Student: The target is a MepB family protein from Rothia, possibly a single domain. Its site mixes lysines and arginines with exposed greasy side chains. How does a 71-residue minibinder accommodate both?

The target sequence is: MCSIKTHPDSATPVHILREKFRSFQFLDALIKSGEIDEVQQVTTSPYNSEYEALTLSTAENSYQSRMGKKTPKKNGYFLALWQKDGTGSNIPFTAKEFCDYLLVFISDGHLHGFFSFPRKVLAERGILASEGKRGKMAFRVYPSWCVDLNPSAHREQSWQLHYWSAM

The starting binder is: GITEADVRLEVRQESEGRYAVRITAPDGRSGDLRLPAASAADARAKAVRYLQYFDDFDDLFEALDRQNREQ

Predicted structure:
């Protein structure tokens, strides 16, 4: 039995989540290998849904997850990471409120893997809003197989690969 | 990030409390940011802040296209 529970607000049985979310099989593999503890709760989101947004919790840690997507014009994989403020506007997440980790799964043909970004790293890199950093609504990730990157993308890849694991 | 000076913004009200801001890049690409706002001026200010959260126009317009499909 998969250890992931369906959150009441999702109203989605676990087998539907497994069918709807390509990332779910990779998440399940991480749980089975012990890289992520037994998941106690899963919440789906109407926002960032094109990137398979989930929120997950274990006894010790909380996670958001995404599946990155290729886009036609640029190398790397794109994902959205935004929330609503009290007026209904889209804004970045803040470091203060964010989960312990962001998981970004990539599956491209036979190439698979994931990034596990600690909250602190996302804040330091300006992805999460914090003192002196406005945050981002979206960003790109570059797995180890992305080669011949322009200088800006190569700089991003350099720090991101510390958090990358091939699957 | 993208600043107000980098784009043309055209604000229109779609309904009570709802606005669309057409964002046009120098190369002619455009997309609509739909958002709640108290006035046209408020909608414009919110759009300017929204621009700052993206590294470049490719990311901005990718996000706008997908956001509009999620409405």
């Amino acid at each position: 039995m998969c250890s992931i529970k369906t959150h009441p607000d999702s109203a989605t049985p676990v087998h539907i989540l497994r069918e709807k979310f390509r990332s779910f099989q990779f998440l399940d593999a991480l749980i089975k290998s012990g890289e992520i503890d037994e998941v106690q709760q899963v919440t789906t989101s109407p926002y960032n849904s094109e990137y398979e947004a989930l929120t997950l919790s274990t006894a010790e840690n909380s996670y958001q997850s995404r599946m990155g997507k290729k886009t036609p014009k640029k190398n790397g994989y794109f994902l959205a990471l935004w929330q609503k403020d009290g007026t209904g506007s889209n804004i970045p997440f803040t470091a203060k409120e964010f989960c312990d980790y962001l998981l970004v799964f990539i599956s491209d043909g036979h190439l698979h893997g994931f990034f596990s970004f600690p909250r602190k790293v996302l804040a330091e890199r300006g992805i999460l809003a914090s003192e002196g950093k406005r945050g981002k609504m979206a960003f790109r990730v570059y797995p180890s197989w992305c080669v011949d990157l322009n200088p800006s993308a190569h700089r991003e890849q350099s720090w991101q690969l510390h958090y990358w694991s091939a699957m | 990030g993208i600043t107000e000076a980098d784009v043309r913004l055209e604000v229109r009200q779609e309904s009570e409390g709802r606005y669309a801001v057409r964002i046009t890049a120098p190369d002619g690409r455009s997309g609509d940011l739909r958002l709640p706002a108290a006035s046209a001026a408020d909608a414009r200010a919110k759009a300017v802040r929204y621009l700052q959260y993206f590294d470049d126009f490719d990311d901005l317009f990718e996000a706008l296209d997908r956001q509009n499909r999620e409405q």

Tutor: We can follow that swap by swap. All structures and outcomes here are inferred by computation, not measured.

Student: Does the first step, Y50G, damage the modelled interface?

Tutor: No, it is predicted to benefit binding and becomes the current lead. Tyr50, in the binder's first helix, rests against target Met137, whereas glycine makes no lasting contact. Lost contact doesn't explain a gain, but removing bulk may let neighbouring residues settle closer.

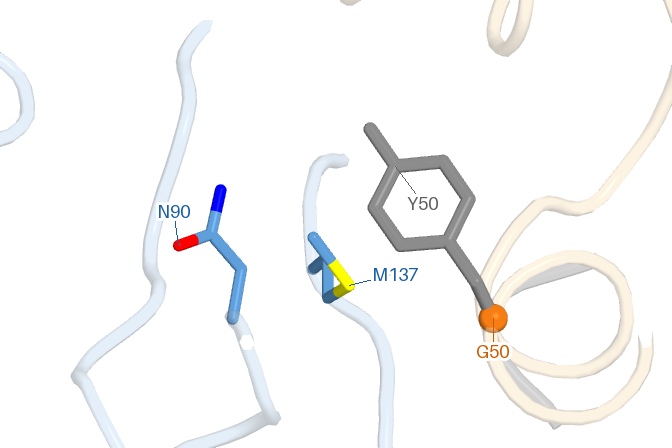
Y50G near target Asn90 and Met137, with the old side chain gray, the new orange and target residues blue. Here and below, any dashes link polar atoms that lie close in one sampled model; only those that persist from model to model count as bonds in the text.

Student: How does Q52Y with D58K and A63V stack up against the current lead?

Tutor: Behind it, by prediction. Tyr52 still touches target Arg134 but loses Gln52's backbone hydrogen bond. In the second helix, Val63 keeps alanine's contact with target Phe78. Lys58 adds a hydrogen bond to target Lys73's backbone, yet brings positive charge beside target Lys74. Any of these swaps could be responsible.

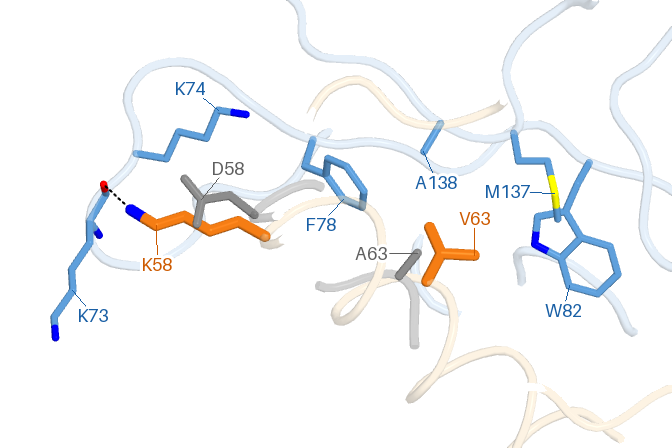
D58K and A63V near target Lys73, Lys74 and Phe78.

Student: Would D59Q be expected to raise or lower binding?

Tutor: It is predicted to lower it sharply. Binder Asp59 forms salt bridges with target Lys74 and Arg140. Neutral glutamine loses both, though it still lies against target Phe78. Binder Asp58 and Glu62 pick up those partners, apparently without compensating, which suggests the charge belongs at 59.

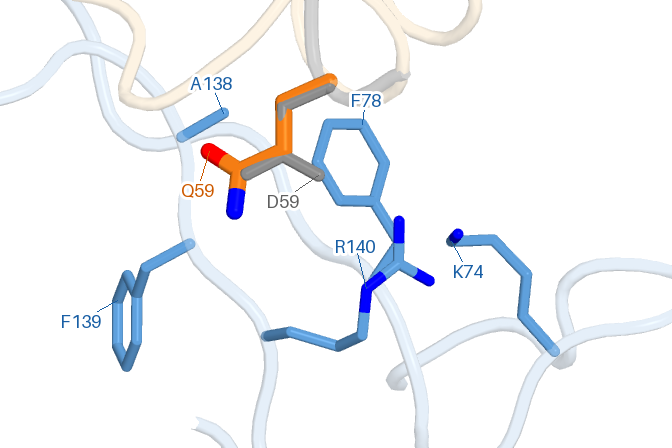
D59Q among target Lys74, Phe78 and Arg140.

Student: Is R49Y expected to keep, gain or lose binding?

Tutor: Likely to lose it. Arg49, in the first helix, only grazes target Asp85 and Ser89, and tyrosine finds no regular partner. Binder Lys46's hydrogen bond to target Thr87 also disappears, so the cost may be indirect.

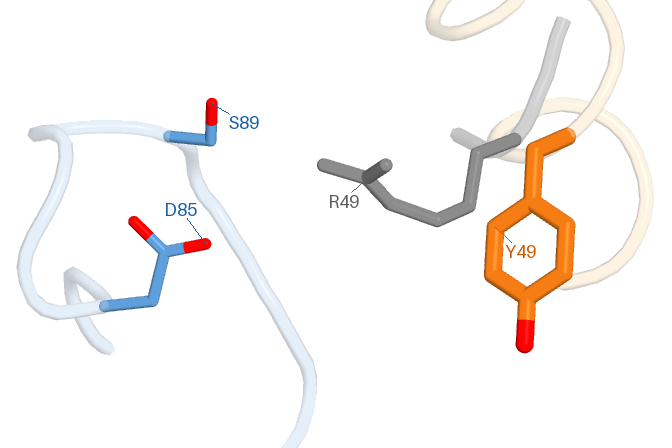
R49Y near target Asp85 and Ser89.

Student: In which direction do K46S, Q52W and E70R together push predicted binding?

Tutor: Steeply downward, as modelled. Ser46 gives up the hydrogen bond to target Thr87, and Trp52 the backbone bond to target Arg134. Arg70 stays against target Glu50 and Ser49, trading a hydrogen bond to Glu50's backbone for one to target Pro46's. The blame can't be divided.

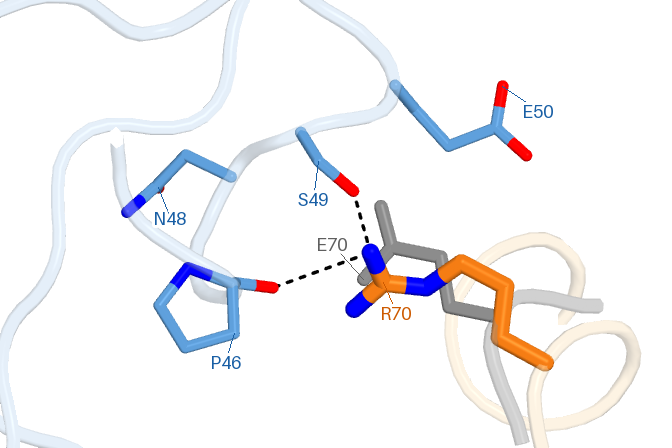
E70R beside target Pro46, Ser49 and Glu50.

Student: Is F54L expected to favour or disfavour binding?

Tutor: It is predicted to disfavour it. Phe54, in the loop between the binder's helices, covers target Met137 and Ala138. Leucine reaches only Met137, and binder Gln52's backbone bond goes too. This nonpolar patch seems to need a broader side chain.

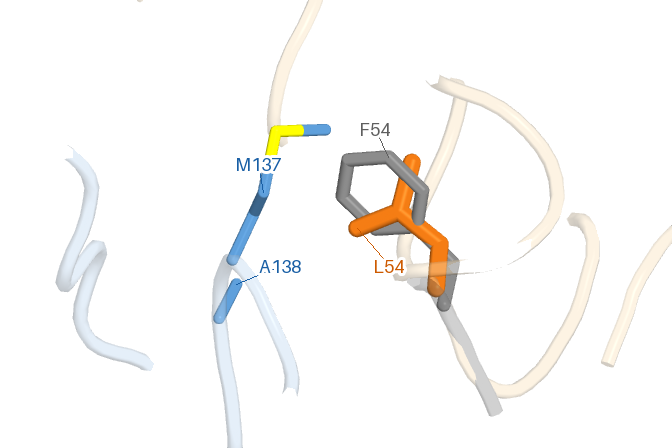
F54L beside target Met137 and Ala138.

Student: Do F54W, Q67E and E70S together harm the interface?

Tutor: No, binding is expected to benefit, and all three join the current lead. Trp54 spans target Met137 and Ala138 with a larger ring system. Glu67 brushes target Asn90, as glutamine does, and also Trp82. Ser70 gives up hydrogen bonds but removes a negative charge beside target Glu50. Binder Lys46 now bonds to target Thr87's backbone. Better coverage or less repulsion could help, but no swap is isolated.

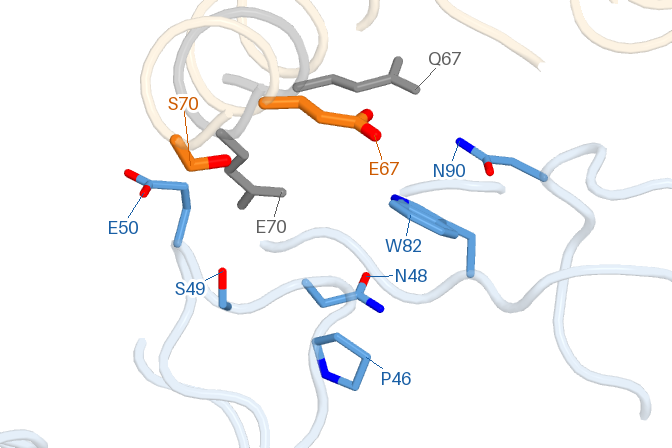
E70S and Q67E near target Ser49, Glu50, Trp82 and Asn90.

Student: How does K46R compare with the current lead?

Tutor: Roughly level in predicted binding, so lysine stays. Arginine keeps the bond to target Thr87's backbone and adds hydrogen bonds to Thr87 and target Ser89. Perhaps these merely replace bonds to water.

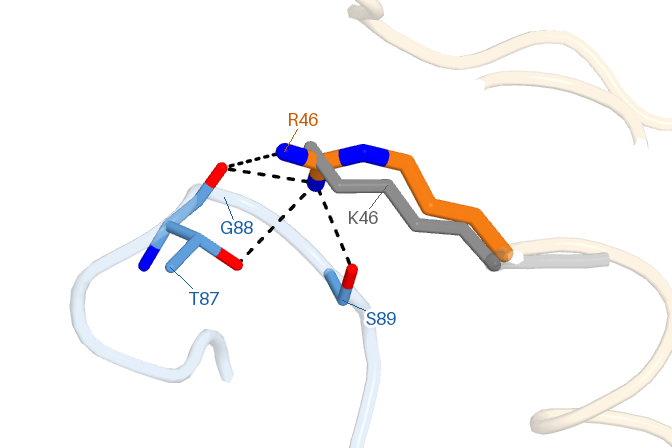
K46R beside target Thr87, Gly88 and Ser89.

Student: Is Q52K predicted to raise binding or lower it?

Tutor: Neither; it is expected to leave binding about the same, and glutamine stays. Both residues lie against target Arg134 and make the backbone hydrogen bond. That bond doesn't require a particular side chain, though the variants with aromatics here lack it.

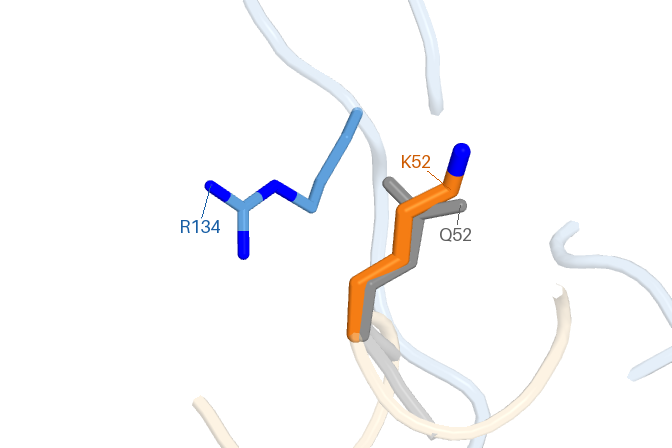
Q52K beside target Arg134.

Student: Is R29L with D55E and A63P expected to keep, gain or lose binding?

Tutor: The prediction is a loss. Leu29, in the binder's third strand, removes a positive charge near target Lys73. Glu55 retains aspartate's salt bridge to target Lys136, but not its packing. Pro63 still touches target Phe78, while binder Arg66 and Ser70 shed contacts further along the helix. Proline may distort that helix, though it isn't tested alone.

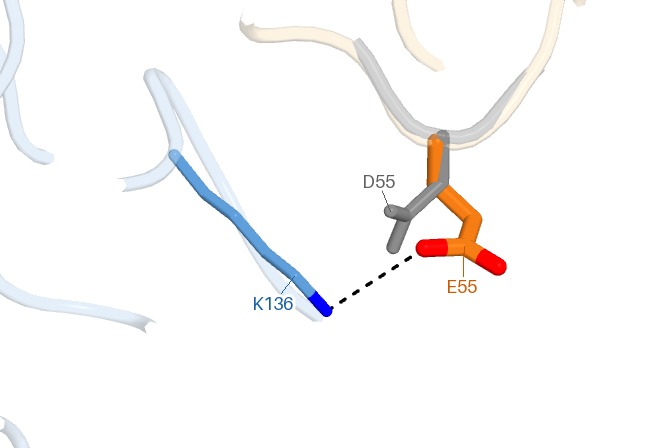
D55E beside target Lys136.

Student: Which way do K46E, Y53E and D58P move computed binding?

Tutor: Far downward in the prediction, with no reliable placement of the binder, so the new contacts are unknown. In the current lead, Tyr53 nestles among target Pro92, Arg134, Lys136 and Met137 and pairs backbones with Met137. Glutamate would poorly replace that ring. However, Lys46's bond to target Thr87 and Asp58's contact with target Lys74 are also at stake.

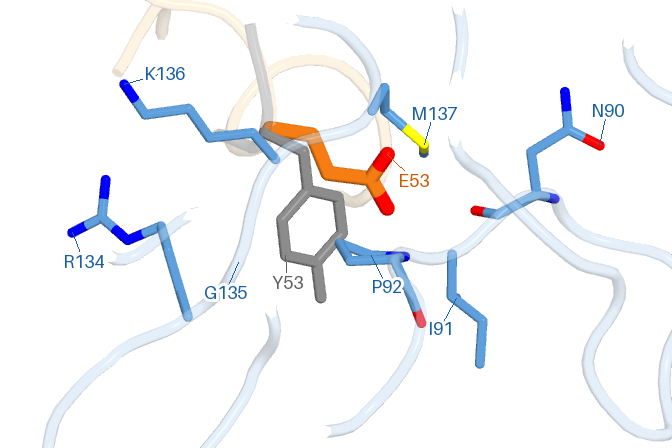
Y53E, laid onto the earlier design's pose, near target Pro92, Arg134, Lys136 and Met137.

Student: Is predicted binding favoured or disfavoured by K46L, D55R and D59M together?

Tutor: Strongly disfavoured, as computed, and again the binder's position is uncertain. Leucine's side chain can't hydrogen-bond to target Thr87, Arg55 would face target Lys136 with like charge, and Met59 can't bridge target Lys74 and Arg140. That last loss echoes D59Q, but all three may contribute.

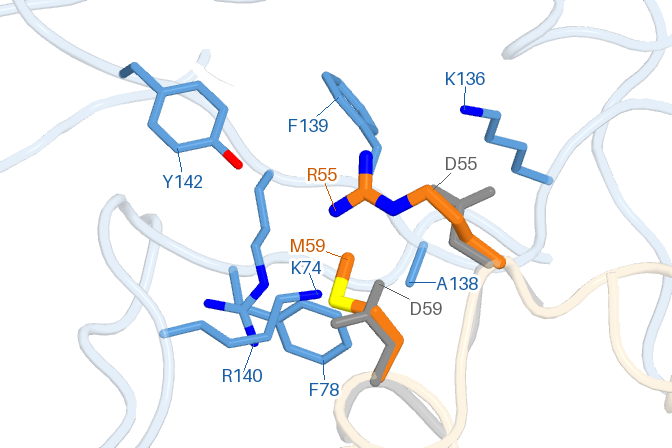
D59M and D55R, laid onto the earlier design's pose, near target Lys74, Lys136 and Arg140.

Student: Does S70K damage the interface?

Tutor: No, binding is predicted to hold, and serine stays. At the end of the second helix, lysine keeps the contact with target Glu50 and adds a hydrogen bond to target Ser49. No salt bridge appears, and the position seems tolerant.

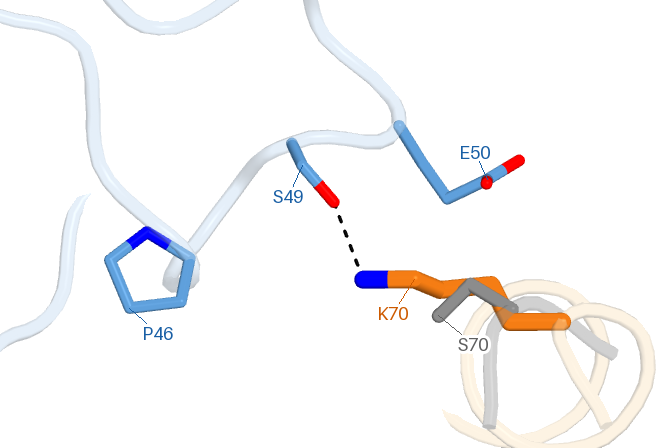
S70K near target Pro46, Ser49 and Glu50.

Student: Where does G50A stand against the current lead?

Tutor: Behind it in predicted binding. Binder Gly50 just skims target Met137, and alanine makes no lasting contact. Binder Tyr53 loses its backbone bond to Met137 and its contact with target Lys136, while Lys46 lets go of target Thr87. Since glycine also beats tyrosine, even a methyl group may disturb how this helix sits.

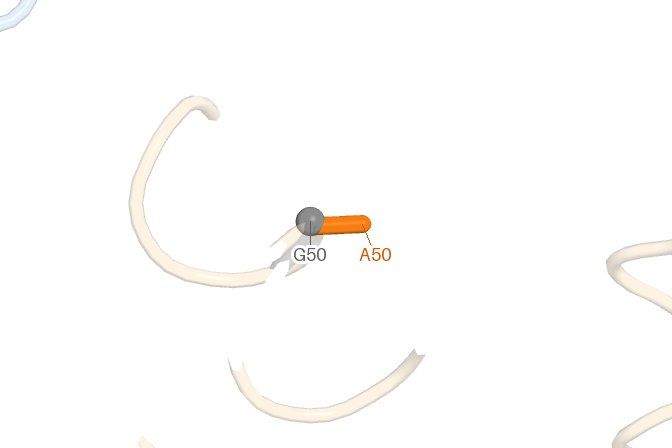
G50A, with no target residue close enough to be drawn.

Student: Would E62Q be expected to strengthen or weaken binding?

Tutor: Weaken it greatly, by prediction. Both residues sit in the second helix against target Thr71 and Phe78, so the contacts don't explain the drop. With shape nearly unchanged, the lost negative charge is the plausible cause, given the basic target residues nearby.

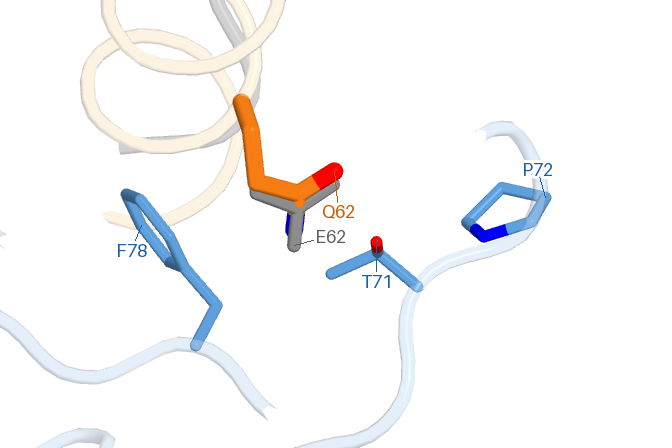
E62Q beside target Thr71, Pro72 and Phe78.

Student: Is W54M expected to keep, gain or lose binding?

Tutor: Likely to lose it. Methionine still touches target Met137 and Ala138, but a flexible chain presumably covers them less well than a flat ring. That fits leucine's result too.

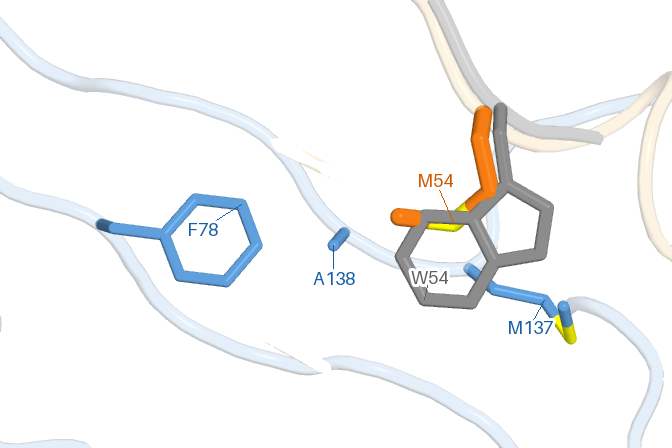
W54M near target Phe78, Met137 and Ala138.

Student: Which design comes out best overall?

Tutor: The one carrying Y50G, F54W, Q67E and E70S. It is predicted to bind far better than the start, with a confidently modelled interface.

Its sequence is: GITEADVRLEVRQESEGRYAVRITAPDGRSGDLRLPAASAADARAKAVRGLQYWDDFDDLFEALDRENRSQ

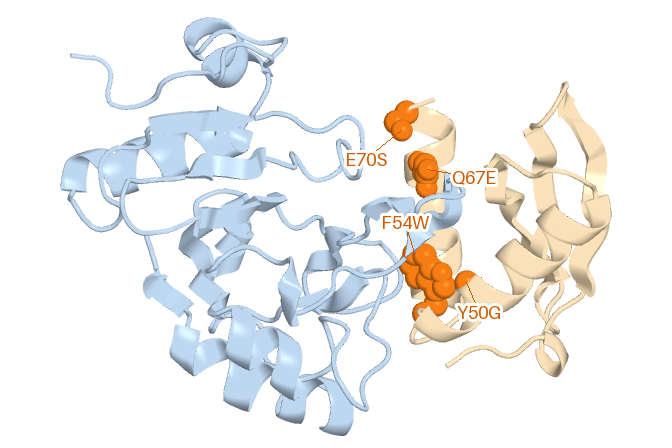
The final complex, with the target pale blue, the binder pale orange and side chains that differ from the start as orange spheres.

Student: So what does this target want from a binder?

Tutor: The predictions favour an acidic face beside an aromatic pair. Binder Asp59 bridges target Lys74 and Arg140, and Glu62 appears to need its charge too. Binder Asp55 and Asp56 add bridges to target Lys136 and Lys74. Position 54 prefers an aromatic over target Met137 and Ala138, while Tyr53 packs widely, though it is never changed alone.

Glycine suits binder position 50, and arginine beats tyrosine at 49. There is latitude for lysine or arginine at 46, glutamine or lysine at 52, and serine or lysine at 70. The predictions argue against neutralising 59 or 62, adding bulk at 50 or replacing the ring at 54 with an aliphatic chain, and, less certainly, against proline in the second helix.